Scientist: The target is UPF0235 protein RMCC_5128, from Mycobacteriaceae: MSFLCRRCVAGVAELLRTAALDSAAVITVNVKPGSKKGPLVQTDADGALTIYVQERAVDGKANEAVIKLLAAHLGVPKTRLQLVSGAGARVKRFRVTP

The starting minibinder is: SSRWWRRRFRRIRRRLRRLMEELGLWEEYREDFDEAMEILEEEMEEIHRMLDDIRRRLGLISRRQQREIMNRTMDLMYRIISEAIRAQ

The predicted pose of the binder on its target:
């Protein structure tokens, strides 16, 4: 059986599809805690998201407020959002699960 | 349109062919290689359509993110296929 057989290549194709879709399920947001502008979600011309929350980072509640606003913006339940990086940072990445 | 990713795909295809030639594998496997590249190009087109739909309908990714995902996916394809070629 060739290392480029149809079955082997189909496996590669499936892997590529899965990797691309997984990447598309990760959203990057810029968080502005302790802001009087909040609660607010803004999308800039490049598609980057900025989320303003009144909660301050030191209070430990800013992440919950960000998740609430992001879920509402995307039209998904909060339980579908998983913080995958940036727990203590203003640039955060979330995975949107099925 | 989908033209921008096809240029990168063709470049990767040429690199993979060159690798097969350098390792003495081209003459034996050229038909299998051409068929594999057609299958993978069709998959990249499908991936592009799905990412475009995600961008347009759901707003989950930007045009820039779509381009980055496509490029990384093609780079992953290159890595997988080139490693398989070298393992022959």
């Amino acid at each position: 059986m060739s290392f480029l057989c149809r079955r082997c290549v189909a496996g590669v194709a499936e892997l590529l599809r899965t990797a691309a879709l997984d990447s598309a399920a990760v959203i990057t947001v810029n968080v502005k805690p302790g802001s009087k502008k909040g609660p607010l979600v803004q999308t800039d011309a490049d598609g980057a998201l900025t989320i303003y929350v009144q909660e301050r980072a030191v209070d430990g509640k800013a992440n919950e407020a960000v998740i609430k606003l992001l879920a509402a913006h995307l039209g998904v339940p909060k339980t579908r959002l998983q913080l995958v990086s940036g727990a203590g940072a203003r640039v955060k990445r979330f995975r949107v699960t099925p | 349109s989908s033209r921008w990713w096809r240029r990168r795909f063709r470049r990767i295809r040429r690199r993979l062919r060159r690798l097969m030639e350098e390792l003495g594998l081209w003459e034996e496997y050229r038909e299998d290689f051409d068929e594999a590249m057609e299958i993978l190009e069709e998959e990249m087109e499908e991936i592009h359509r799905m990412l475009d739909d995600i961008r347009r309908r759901l707003g989950l990714i930007s045009r820039r993110q779509q381009r980055e995902i496509m490029n990384r996916t093609m780079d992953l394809m290159y890595r997988i296929i080139s490693e398989a070629i070298r393992a022959q």

Colleague: All structures and binding effects here are computed, not measured.

Scientist: How does R63->L/Q65->E affect binding?

Colleague: It is predicted to be about the same. In binder helix 3, L63 gains side-on contact and a backbone hydrogen bond with the target's D46. E65 hydrogen-bonds to target T28, whereas Q65 only grazes V26. Despite these additions, the starting design remains the current lead.

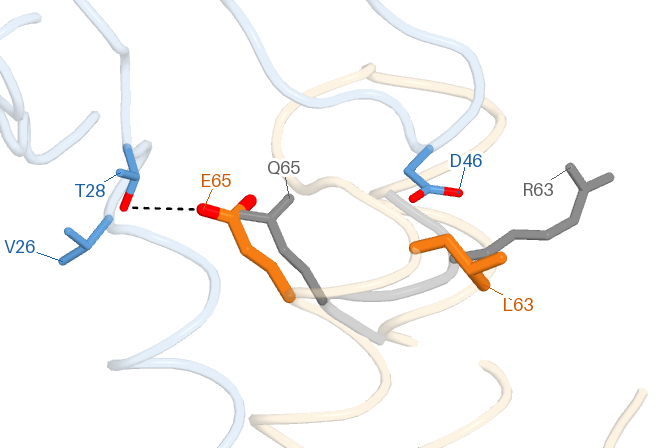
R63->L/Q65->E near target V26, T28 and D46, with old side chains gray, new ones orange and target residues blue. Each close-up shows one of several predicted models, with close polar atoms joined by dashes; a bond that most other predictions lack is treated as absent in the text.

Scientist: Is the E43->A mutant a poorer binder?

Colleague: No, a predicted equivalent, so it is set aside. In helix 2, alanine keeps glutamate's contact with the target's A13 but cannot reach R17.

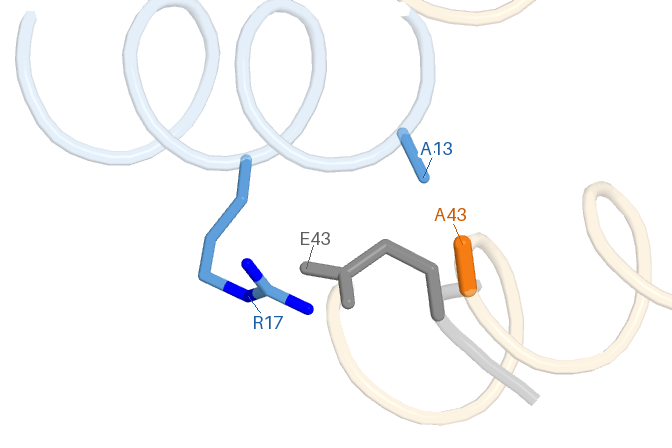
E43->A beside target A13 and R17.

Scientist: Should I worry about L60->M/R63->L?

Colleague: No, binding is predicted to improve, making this the current lead. In the binder's loop, L60 touches target L74, while flexible M60 reaches hydrophobic A25, I27 and V96 instead. L63 again engages target D46. Its earlier neutral showing points toward methionine, though neither swap is isolated.

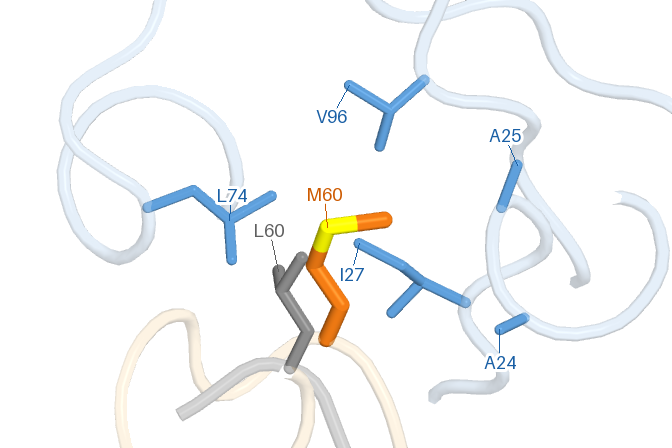
L60->M among target A24, A25, I27, L74 and V96.

Scientist: Does A36->W/M70->I gain or lose affinity?

Colleague: Neither, by prediction, and the lead stays. W36 keeps alanine's contacts with target L4 and V9, adding F3 and a hydrogen bond to L4's backbone. But the binder's Y29 shifts from F3 to L4 and its F33 loses L4, perhaps offsetting that. Neither side chain at 70 makes lasting target contact.

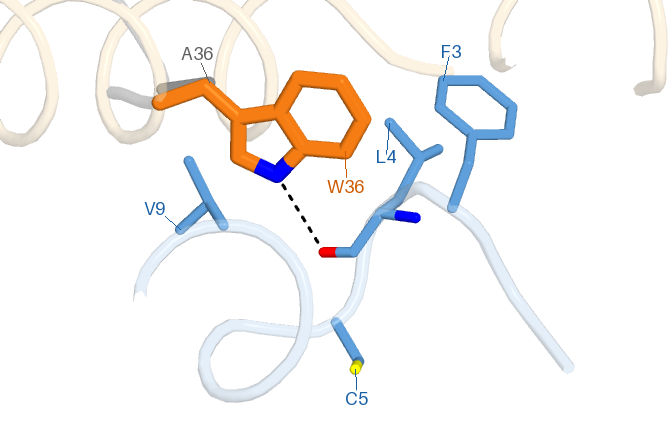
A36->W near target F3, L4, C5 and V9.

Scientist: Does I47->L/T73->W bind more tightly?

Colleague: No, predicted binding is far weaker. Binder position 47 shifts from target L16 and R17 to A20 and L21, while W73 adds A13 to threonine's L16 contact. The binder's D32, L40 and M50 lose their packing against L4, V12 and R17, respectively. Tryptophan may crowd the helices apart, but either swap could be responsible.

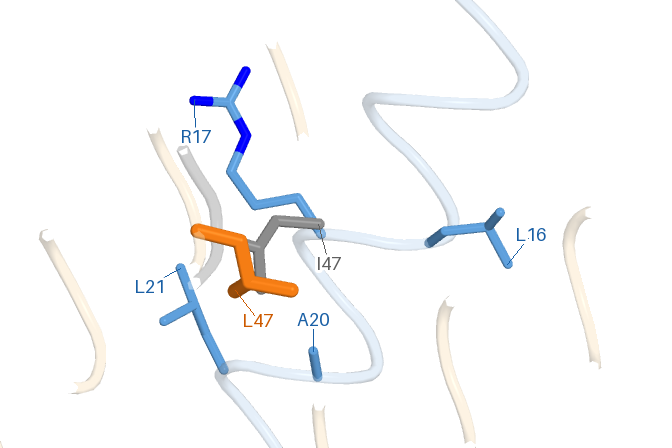
I47->L beside target L16, R17, A20 and L21.

Scientist: Does Q88->W lose affinity?

Colleague: No, modelled affinity is preserved, leaving the lead unchanged. The binder's last residue keeps target F3 and adds S2, while its D32 loses L4. Extra bulk here seems to buy little.

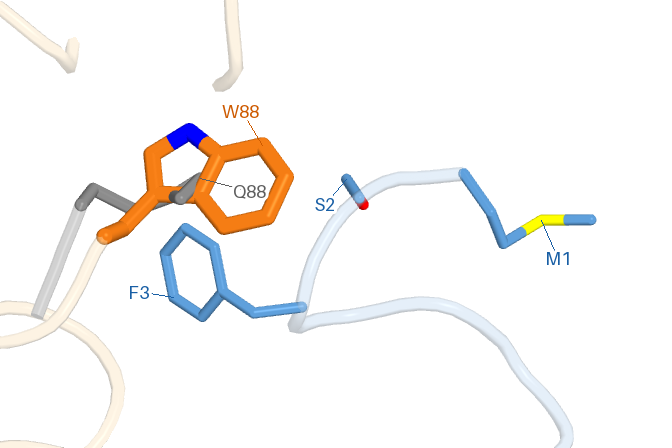
Q88->W near target M1, S2 and F3.

Scientist: What does E43->A/M60->I do to binding?

Colleague: Predicted binding goes down. A43 gives up the salt bridge to target R17 that glutamate forms in this lead. Shorter, branched I60 keeps target I27 and gains L74, but loses A25 and V96. E43->A was harmless on the starting design, so I suspect position 60.

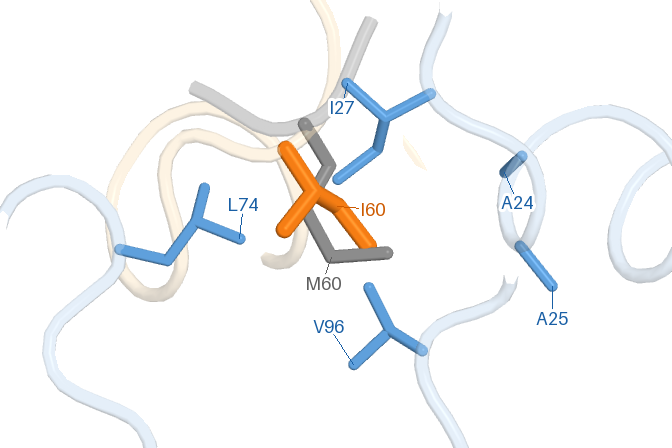
M60->I among target A24, A25, I27, L74 and V96.

Scientist: Is I69->V a poorer binder than the current lead?

Colleague: Yes, it is predicted to be poorer. In helix 3, I69 lies against the target's A20, S23 and A24. Valine loses A24, and binder M60 loses A25. Isoleucine's extra carbon probably fills space beside these small residues.

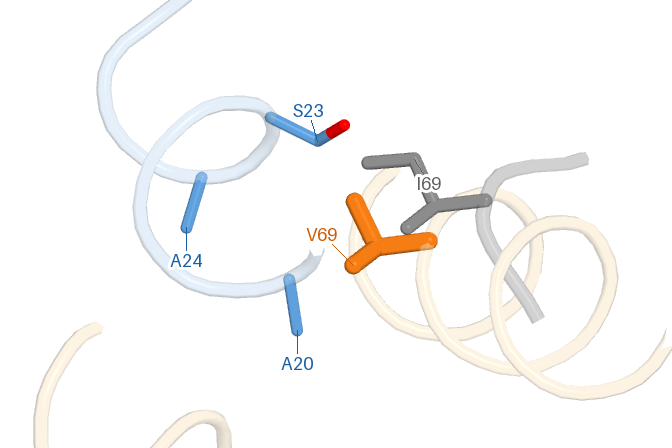
I69->V beside target A20, S23 and A24.

Scientist: Might M50->E/L63->R wreck binding?

Colleague: No, predicted binding barely moves, so the lead stands. E50 trades methionine's packing against target R17 and L21 for a salt bridge to R17. R63 loses leucine's packing against target D46, but keeps the backbone bond and adds a hydrogen bond to A45's backbone. Polar gains may balance the lost packing.

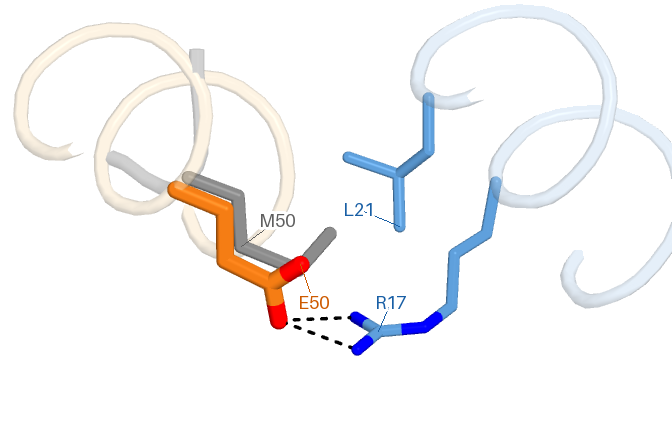
M50->E near target R17 and L21.

Scientist: Is affinity gained or lost with I39->D/E43->A?

Colleague: It is predicted to be conserved, and neither swap is kept. Unlike I39, D39 hardly reaches the target's V9, and A43 again loses the R17 salt bridge. Both contacts appear dispensable.

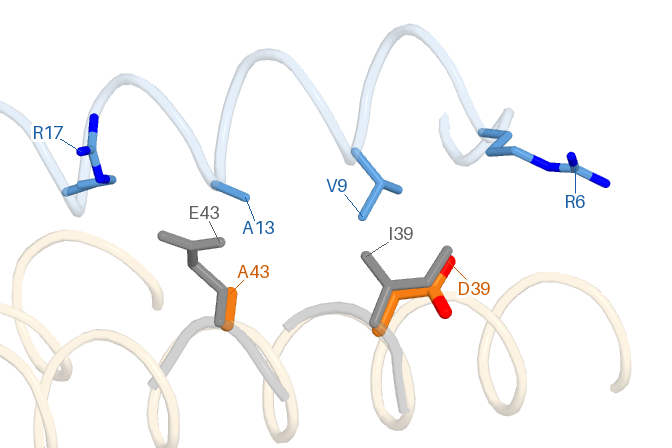
I39->D/E43->A near target R6, V9, A13 and R17.

Scientist: Does G59->A/A84->T tighten binding?

Colleague: No, the prediction is weaker binding. Glycine's faint contact with target L49 and L74 disappears, while T84 meets target F3 more fully than alanine does. Binder M60 loses A25, and D32 loses L4. The loop may need glycine's backbone freedom, though that swap isn't isolated.

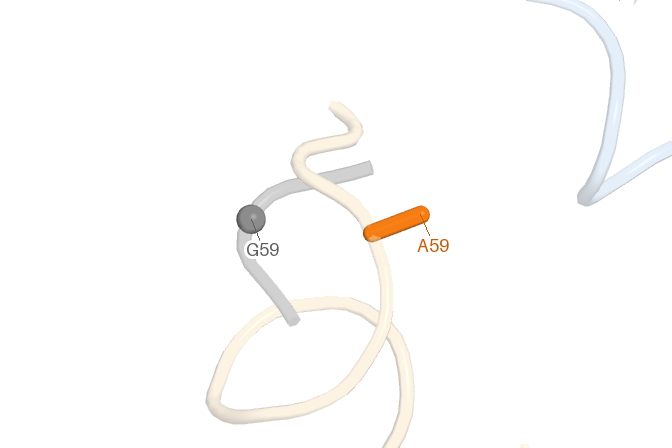
G59->A, with the old binder laid onto the new pose and no target residue near enough to draw.

Scientist: Does I61->L/I69->V cost affinity?

Colleague: Yes, predicted affinity falls. Loop position 61 touches the target's A24 either way, while V69 again loses it. Valine alone is already harmful, and leucine doesn't rescue it.

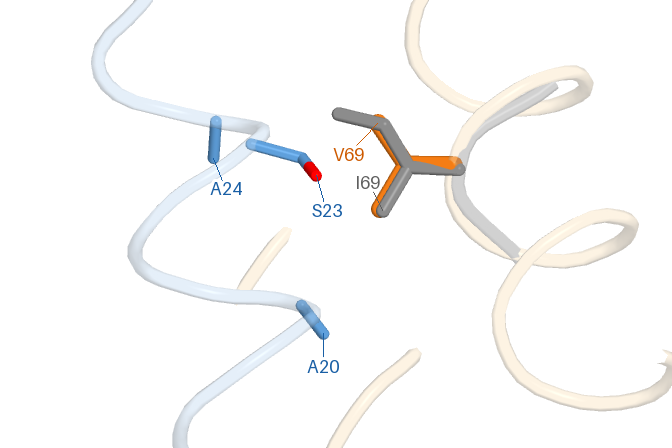
I69->V against target A20, S23 and A24.

Scientist: How is binding affected by Q65->E/R72->N?

Colleague: It goes up in the prediction, and this becomes the current lead. E65 keeps the hydrogen bond to target T28 but loses the one Q65 makes in the previous lead to V26's backbone. N72 drops arginine's slight touch on target S23. These contacts don't explain the gain, and neither swap can be credited alone.

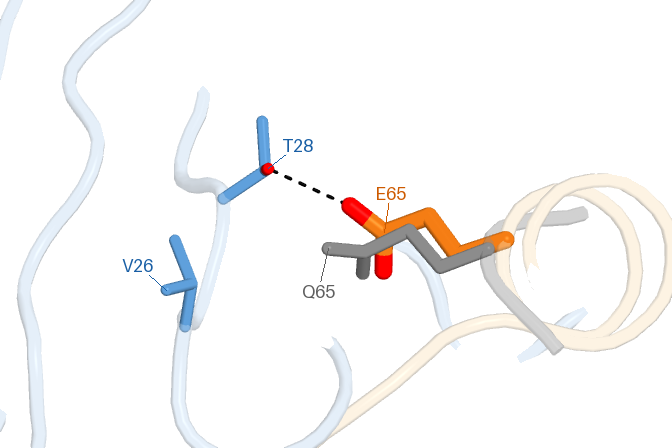
Q65->E near target V26 and T28.

Scientist: Is Y29->Q/L63->I a poorer binder?

Colleague: No, it is modelled as equivalent, and the lead holds. Q29 gives up tyrosine's contact with target F3 and hydrogen-bonds to S2, which binder D32 releases. I63 engages target D46 as leucine does, consistent with a backbone bond that tolerates different side chains.

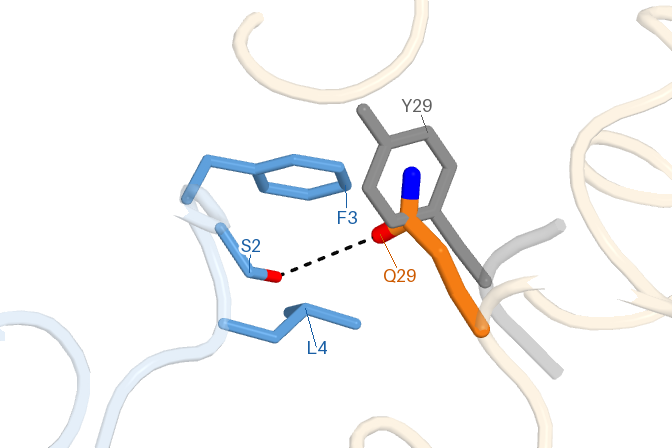
Y29->Q near target S2, F3 and L4.

Scientist: Should E65->K/L76->R worry me?

Colleague: Yes, binding is predicted to worsen. K65 loses the hydrogen bond to target T28 and merely brushes S23 and V26. R76 keeps leucine's contact with target L16 and adds A19, but brings charge to a hydrophobic surface. Either could hurt.

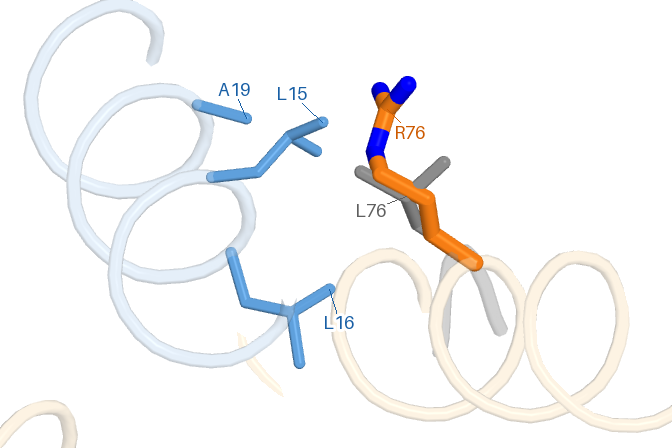
L76->R beside target L15, L16 and A19.

Scientist: Does M60->Y gain or lose affinity?

Colleague: It gains predicted affinity and becomes the current lead. Tyrosine gives up target A25, keeps I27 and V96, and adds L74. Its broad ring probably spans this hydrophobic patch better than methionine does.

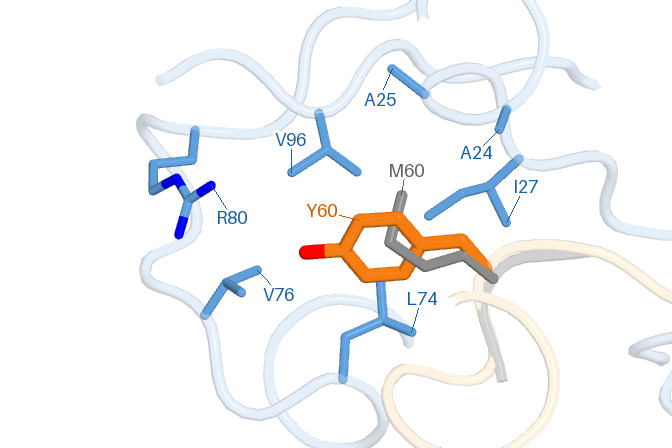
M60->Y among target A24, A25, I27, L74, V76, R80 and V96.

Scientist: Which design is best overall?

Colleague: That one, predicted to bind far better than the start, with a confidently modelled interface. It carries L60->Y/R63->L/Q65->E/R72->N: SSRWWRRRFRRIRRRLRRLMEELGLWEEYREDFDEAMEILEEEMEEIHRMLDDIRRRLGYISLREQREIMNNTMDLMYRIISEAIRAQ

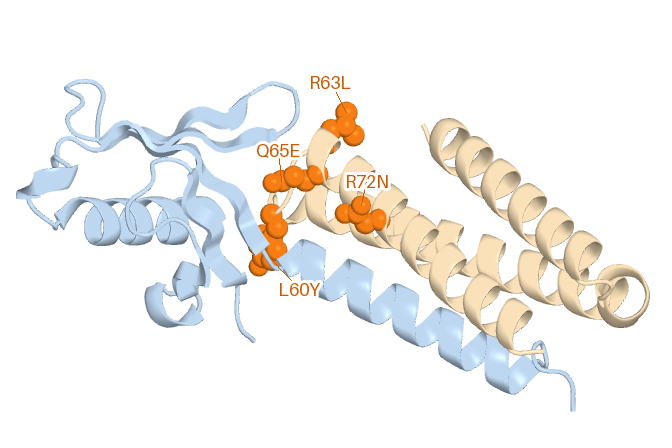
The final complex, with the target pale blue, the binder pale orange and changed side chains as orange spheres.

Scientist: What does this target want from a binder?

Colleague: The predictions favor hydrophobic cover along its helical face from V9 to A24, supplied by binder L40, I47, I69, L76, M77, I80 and I81, although several of these are never varied. The clearest preferences are isoleucine over valine at 69, and a large side chain at 60, best as tyrosine, reaching target V96 along with I27 and L74. Binder E65 offers a hydrogen-bond acceptor to target T28, while 63 bonds through its backbone and accepts several side chains.

Positions 29, 36, 39, 43, 50 and 88 seem tolerant. Avoid shrinking 69. On the less certain evidence of paired swaps, also avoid isoleucine at 60, replacing G59, leucine at 47 with tryptophan at 73, and positive charges at 65 and 76.